The target was a phage head morphogenesis domain-containing protein from Pseudomonadota, possibly just one domain of it: MLSTVKFNSAKVTNAVKADLRANIDKLPEFDGSHFELIYDSALASIQAGRKLSILYQAIIKLAVPSMTKIRAGEIAEFLNNQATAIMEQEQQLALGITHAFWCYSSAPCMAHPKNPSEEEIKQDKAHKAADGKRYEVATGMYLDNSWTLPGRGWGCKCYSRSVIPGLA

The starting binder was a nanobody (VHH): QVQLVESGGGLVQPGGSLRLSCAASGFLSSKSVTSWVRQAPGEGFEWVSSIYGGNKTVDGDSAKGRFTTSRDDAKNTLYLQMSNLQPEDTGVYYCATAYIGRGSGEFFSWGQGTQVTVSS

Folding the sequences together gives this model.
């Protein structure tokens, strides 16, 4: 099960917005004329607590010639999850939460689970092996040759669970 | 779902005092942490203090020696008593909580914030 993170819209920071803009810029399917619609729709999905249908429908409505329904769904998940992973980290740190557990969901960390690439298989195995490991929220976990957070990266469906003192 | 409402902010002179309140609706369980968080203009969020589960409090560096965090269980309200306020304490003060829902989901709830301005 993917983690559900509920956010007050007043808490989407400029850093998260900048990250979202950067992630849209990296997508080869979109040009500058598409940017603001995708950005506004992604932000609306995030502020609604992961309402991916808003973003998915916006992508489909653009009628990009090479866009498939499957690809549009992958993009919608990617843009939302990239942003909410940083938002979760920011909220954990703001509340004084310094540590969390890396949690592997029941879904594989693969964009194409029916026909995964070798890179996707490697990612899924590494993230599955990270399940239950404790990490410093400010640093993240070193996986896939980089420091990362649960939910970051194409197809990642992992989530974070805060260490709350006194819970046991 | 928990809703949080802050109050008690205002304009004070350096060296002054304020007490902030955070009225919570809904139950704050032992599965939660509730924190005072502030944001100066143009800056990121700064952790001020937390209350865990029962009544254990932990203070951030900016709060030690000047701020006291407390809880009134009968009123379901948290307080931040601030003393010896300085201009660098100016900002919006939020009450925020993190808790584990009935499933495995983690939820964050924030109030709207209350403005504190320390100016001569």
């Amino acid at each position: 099960m993917l983690s559900t993170v509920k956010f007050n819209s007043a808490k989407v920071t400029n850093a998260v917005k900048a990250d979202l803009r950067a992630n849209i810029d990296k997508l080869p399917e979109f040009d500058g004329s598409h940017f603001e619609l995708i950005y506004d729709s992604a932000l609306a999905s995030i502020q609604a607590g992961r309402k991916l249908s808003i973003l998915y429908q916006a992508i489909i409505k653009l009628a990009v010639p090479s866009m498939t329904k499957i690809r549009a769904g992958e993009i919608a998940e990617f843009l939302n999850n990239q942003a909410t992973a940083i938002m979760e980290q920011e909220q954990q740190l703001a509340l004084g939460i310094t540590h969390a557990f890396w949690c592997y969901s029941s879904a594989p960390c693969m964009a194409h689970p029916k026909n995964p690439s070798e890179e996707e298989i490697k990612q899924d195995k590494a993230h599955k092996a990270a399940d239950g490991k404790r990490y410093e929220v400010a640093t993240g976990m070193y996986l896939d040759n980089s420091w990362t957070l649960p939910g970051r990266g194409w197809g990642c469906k992992c989530y974070s669970r805060s260490v709350i003192p006194g819970l046991a | 779902q928990v809703q949080l409402v802050e109050s008690g902010g205002g304009l004070v002179q350096p060296g002054g005092s304020l007490r902030l309140s955070c009225a919570a609706s809904g139950f704050l369980s032992s599965k939660s942490v509730t924190s005072w968080v502030r944001q100066a203009p143009g800056e990121g969020f700064e952790w001020v203090s937390s209350i865990y589960g029962g009544n254990k409090t932990v203070d951030g560096d900016s709060a030690k020696g000047r701020f006291t965090t407390s809880r009134d269980d009968a009123k379901n309200t948290l307080y931040l008593q601030m003393s010896n306020l300085q201009p660098e304490d100016t900002g919006v003060y939020y009450c925020a909580t993190a808790y584990i829902g009935r499933g495995s989901g983690e939820f964050f709830s924030w109030g709207q914030g209350t403005q504190v301005t320390v100016s001569s």

The site comprised a target helix running through Glu88, Gln91, Gln92, Ala94 and Leu95, a strand from Tyr159 to Ser162, and nearby loops bearing Lys6, Lys11, Ile97 and Ile164. The binder's CDR1, CDR2 and framework gathered around the Leu95 end of the helix and the neighboring loops, while CDR3 reached both helix and strand. Numbering is sequential along each chain and follows no antibody scheme.

All structures and binding effects here were computed, not measured. Each design was built on and compared with the reference, meaning the best design up to that point, initially the starting nanobody.

## Design 1: Ala96 to Tyr

Changing Ala96 to Tyr in CDR3 scored far below the reference. The alanine had rested against target Leu95, and with tyrosine the binder could not be placed reliably. A position suited to a methyl group probably had no room for a phenol ring.

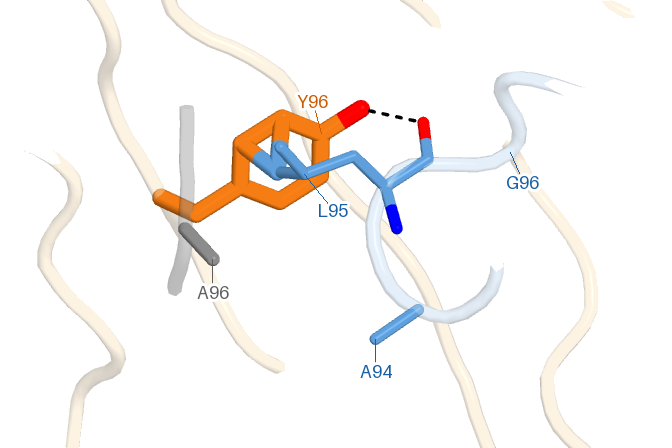
Ala96 to Tyr, with the old side chain in gray, the new one in orange, and target Ala94, Leu95 and Gly96 in blue. The close-ups each come from a single predicted structure, whose polar contacts are dashed; the text follows the consensus of the predictions, so the two can differ.

## Design 2: Phe108 to Leu

With Phe108 to Leu, also in CDR3, the design ranked far lower. The phenylalanine had lain across target Val5, Glu88, Gln91 and Gln92, whereas the leucine variant gave no dependable model of the complex. Leucine kept the hydrophobic character, so the ring's broad, flat face may have been what mattered.

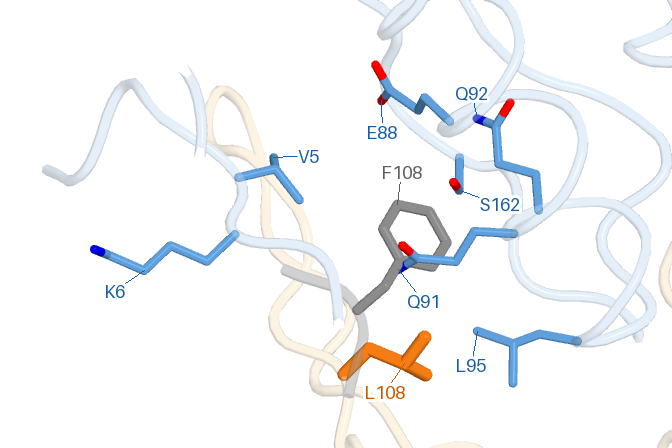
Phe108 to Leu near target Val5, Glu88, Gln91 and Gln92.

## Design 3: Phe108 to Ile

Phe108 to Ile was computed to be strongly unfavorable. Again the ring's contacts along the target helix gave way to an uncertain binding mode. A second aliphatic shape faring this poorly suggested that hydrophobicity alone was not enough here.

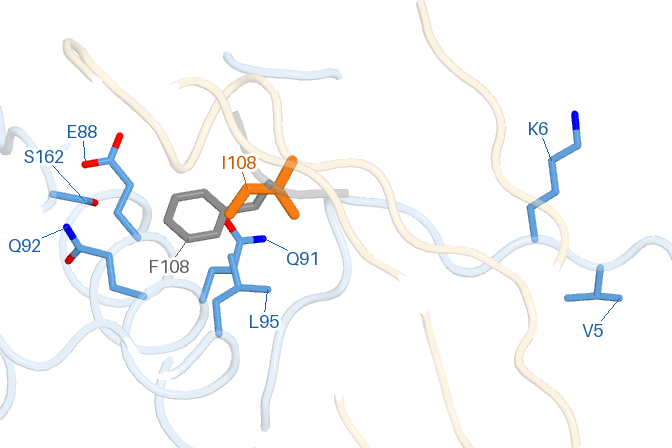
Phe108 to Ile beside target Glu88, Gln91, Gln92 and Leu95.

## Design 4: Phe107 to Lys

Phe107 to Lys in CDR3 scored above the reference and was carried forward. The phenylalanine had leaned on target Lys6, while the new lysine found no lasting partner. The binder shifted, bringing its Tyr52 against target Ile164 and taking its Lys31 off target Leu167. The benefit was presumably indirect: lysine tolerates solvent well, and removing the ring may have let the binder settle differently.

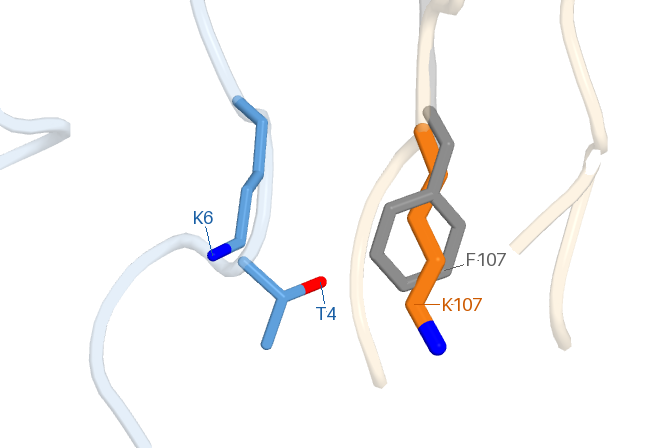
Phe107 to Lys with target Thr4 and Lys6.

## Design 5: Gly101 to Glu and Phe108 to Lys

Together, Gly101 to Glu and Phe108 to Lys ranked far lower than the new reference. Binder position 101 lost its backbone hydrogen bond to target Arg161. Lys108 formed a salt bridge with target Glu88 and still touched Leu95, but gave up the ring's contacts with Gln91 and Gln92.

The binder also moved, and its Trp47 and Trp110 lost their hydrogen bonds to the target, despite some added packing elsewhere. The result fitted the earlier sensitivity of Phe108, although the cost could not be divided between the substitutions.

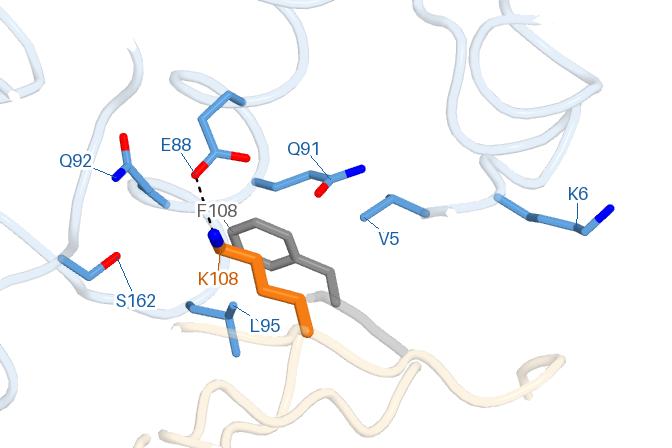
Phe108 to Lys among target Glu88, Gln91, Gln92 and Leu95.

## Design 6: Ile100 to Tyr

Ile100 to Tyr in CDR3 scored about level with the reference and was not kept. Isoleucine had contacted target Ser162 and Ile164, and tyrosine lay against Arg161 instead. One patch of contact was apparently traded for another of similar worth.

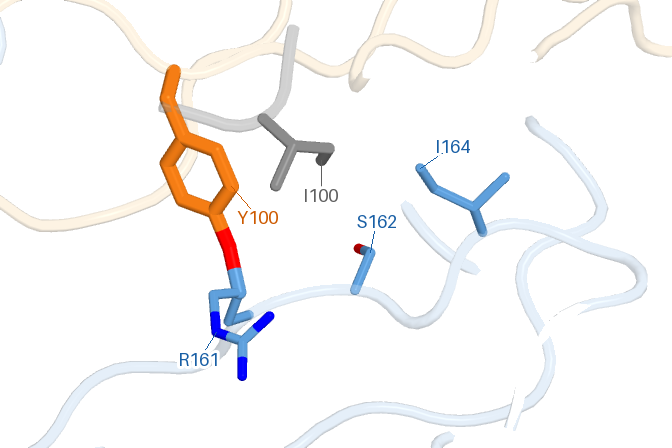
Ile100 to Tyr alongside target Arg161, Ser162 and Ile164.

## Design 7: Ser50 to Phe and Ser104 to Trp

The combination of Ser50 to Phe in CDR2 and Ser104 to Trp in CDR3 was computed to be unfavorable. Ser50 had hydrogen-bonded to the backbone of target Leu95. Phenylalanine, which has no hydroxyl, sat against target Gly96 instead. Neither residue at binder position 104 held a steady contact, so the lost hydrogen bond seemed the likelier cause, though neither substitution was tried alone.

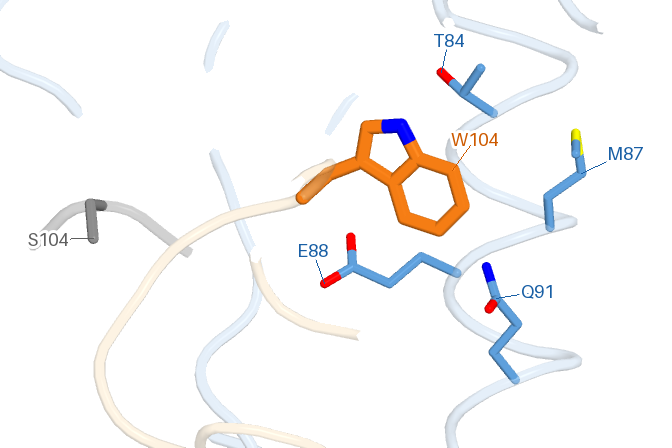
Ser104 to Trp, with the old binder overlaid on the new pose, near target Thr84, Met87, Glu88 and Gln91.

## Design 8: Ser35 to Ile

Ser35 to Ile in CDR1 scored far below the reference. Serine had both touched target Leu95 and hydrogen-bonded to its backbone, and isoleucine kept only the packing. As the binder shifted, its Trp47 and Ser50 also lost their bonds to that backbone. New contacts with target Pro165 and Leu167 did not compensate. The branched side chain seemed to have disrupted the whole polar network at the end of the helix.

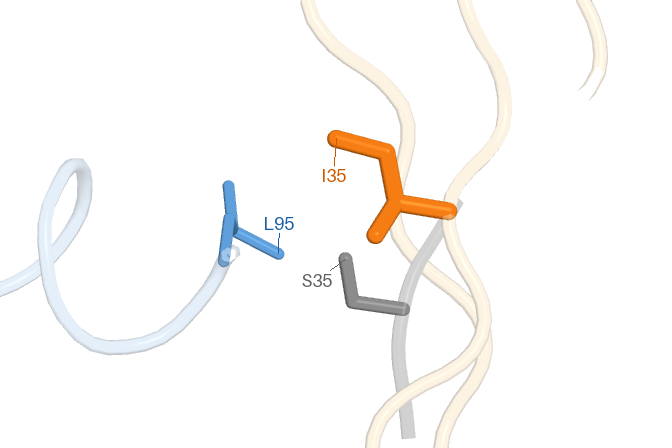
Ser35 to Ile next to target Leu95.

## Design 9: Ser35 to Gly

The design carrying Ser35 to Gly ranked lower. Glycine lost the hydrogen bond and only grazed target Leu95. The binder moved as well, with its Val37 leaving Leu95, its Phe45 leaving target Ala94, and its Trp110 touching target Gln91 without bonding to it. Since both a larger and a smaller residue did worse, serine's hydroxyl was probably the useful feature.

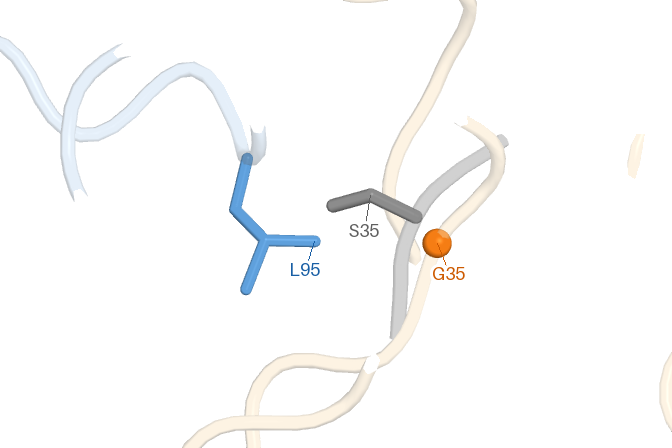
Ser35 to Gly next to target Leu95.

## Design 10: Val33 to Asp

Val33 to Asp in CDR1 was computed to be highly unfavorable. Valine had only brushed target Ile164 in the reference, yet aspartate left no trustworthy placement for the binder. So light a contact hardly explained the drop. More plausibly, a carboxylate was costly to shield from water beside the target's nonpolar Ile97 and Ile164.

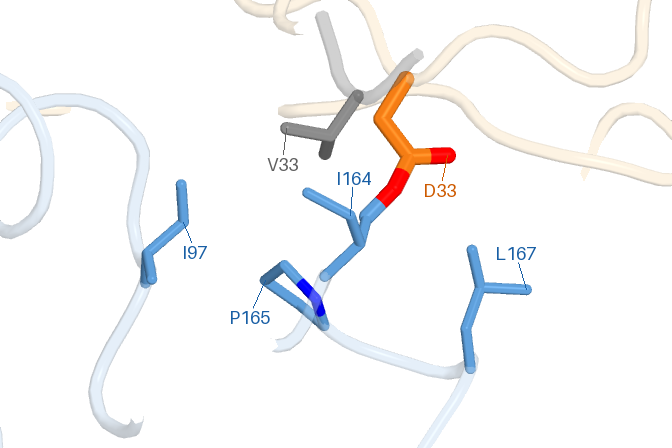
Val33 to Asp near target Ile97, Ile164, Pro165 and Leu167.

## Design 11: Ser104 to Asn

Ser104 to Asn left the ranking essentially unchanged, and the reference stood. Asparagine reached target Tyr159, where serine had lacked a consistent partner, but the added contact brought no evident predicted gain.

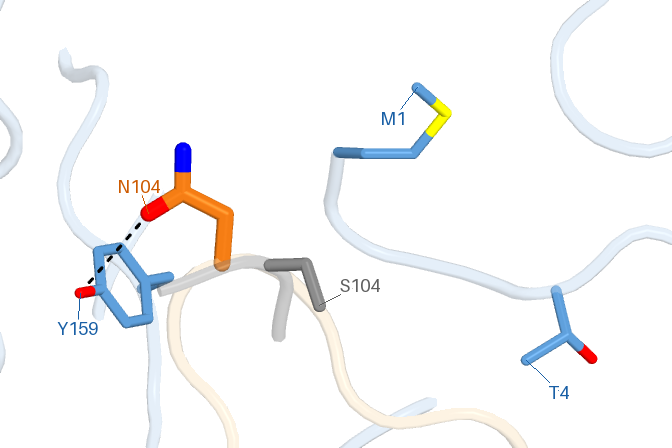
Ser104 to Asn with target Met1, Thr4 and Tyr159.

## Design 12: Ser30 to Leu

Ser30 to Leu in CDR1 scored on a par with the reference and was not retained. The binder's placement changed, but neither side chain engaged the target persistently, as would be expected of a position outside the interface.

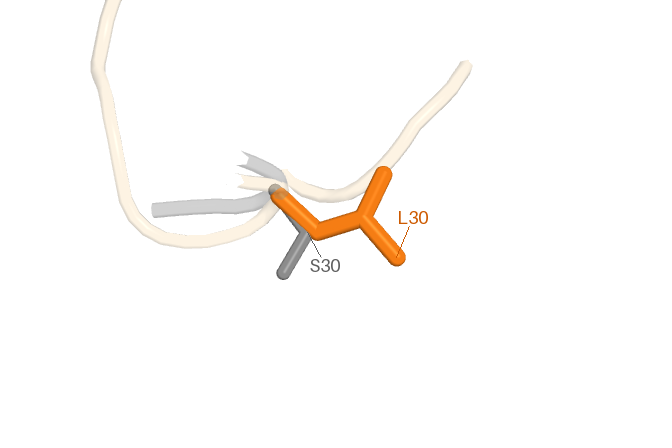
Ser30 to Leu, with no target residue close enough to draw.

## Design 13: Tyr52 to Gln and Glu106 to Gln

Pairing Tyr52 to Gln in CDR2 with Glu106 to Gln in CDR3 was computed to be roughly neutral, so neither was kept. The binder shifted, and its position 52 moved from target Ile164 to Pro165. Glu106 had sat near the like charge of target Glu88. Glutamine hydrogen-bonded to that residue and preserved the bonds to target Ser162, but lost packing against Arg161 and Ser162. Any relief of repulsion may have been offset by that loss or by removing the tyrosine.

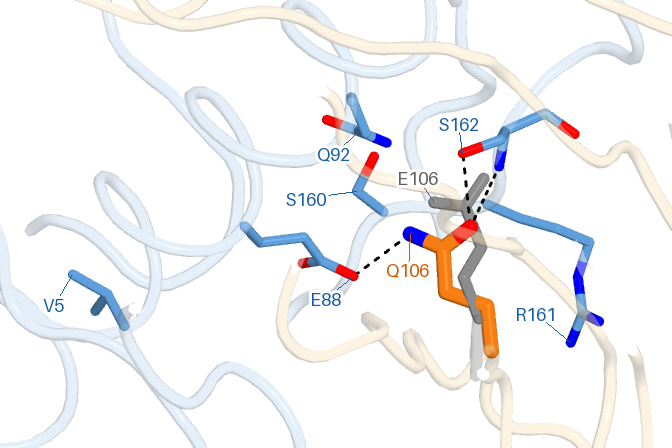
Glu106 to Gln among target Glu88, Gln92, Arg161 and Ser162.

## Design 14: Gly103 to Asp and Gly105 to Arg

With Gly103 to Asp and Gly105 to Arg in CDR3, the design ranked higher and became the reference. Both glycines had made only glancing contact with the target strand. Arg105 now lay against target Tyr159, Asp103 had no stable partner, and the backbone of binder Ser104 gained a hydrogen bond to target Arg161.

Arginine's long chain and flat guanidinium group suit an aromatic neighbor, and replacing glycines may also have stiffened the loop. Neither substitution could be credited alone.

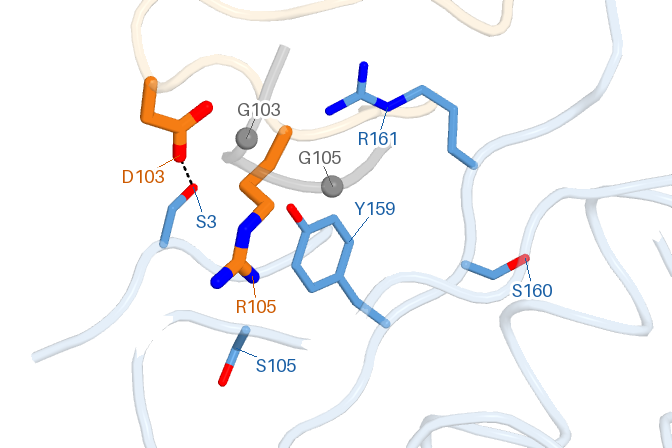
Gly103 to Asp and Gly105 to Arg near target Tyr159, Ser160 and Arg161.

## Design 15: Thr97 to Ile

Thr97 to Ile in CDR3 scored about the same as the new reference and was not adopted. Both residues merely skimmed target Leu95, so the extra hydrophobic surface apparently went unused.

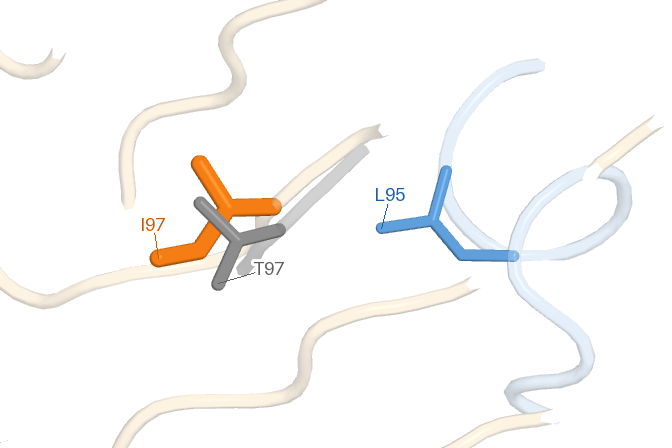
Thr97 to Ile near target Leu95.

## Design 16: Ile100 to Pro

Ile100 to Pro ranked alongside the reference, which stayed in place. Proline gave up isoleucine's contact with target Arg161, and binder Ser104 lost its backbone bond to the same residue. The contacts did not explain why these losses cost so little.

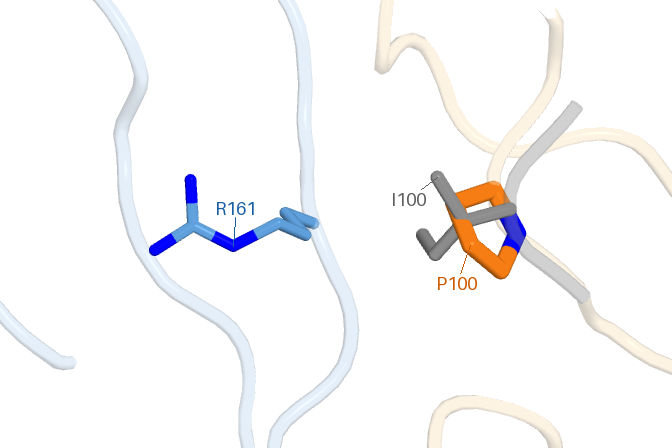
Ile100 to Pro beside target Arg161.

## What the predictions favored

The best design overall was design 14, carrying Gly103 to Asp, Gly105 to Arg and Phe107 to Lys: QVQLVESGGGLVQPGGSLRLSCAASGFLSSKSVTSWVRQAPGEGFEWVSSIYGGNKTVDGDSAKGRFTTSRDDAKNTLYLQMSNLQPEDTGVYYCATAYIGRDSREKFSWGQGTQVTVSS

It scored far above the starting nanobody, and its interface was predicted with confidence.

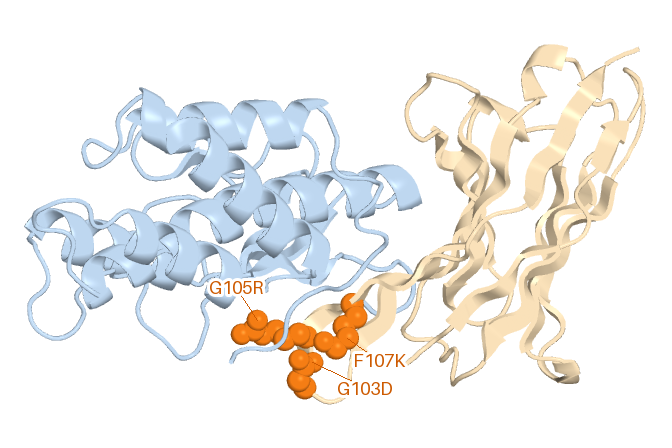
The final complex, with the target in pale blue, the binder in pale orange and the substituted side chains as orange spheres.

The predictions favored a binder that enclosed target Leu95. Binder Ser35, Trp47 and Ser50 hydrogen-bonded to its backbone, while Val37, Ala96, Phe108 and Trp110 surrounded it. The preferred side chains were a small hydroxyl at binder position 35 and probably 50, a small residue at 96, an aromatic ring at 108, and a nonpolar residue over an acid at 33.

The gains came elsewhere in CDR3, from lysine in place of phenylalanine at 107 and from Asp103 together with Arg105, the latter against target Tyr159. Binder positions 30, 97, 100 and 104 tolerated the single substitutions tried without improving. On this evidence, the things to avoid were bulk in the close quarters around target Leu95, loss of the hydrogen bonds to its backbone, a negative charge at binder position 33, and removal of the Phe108 ring.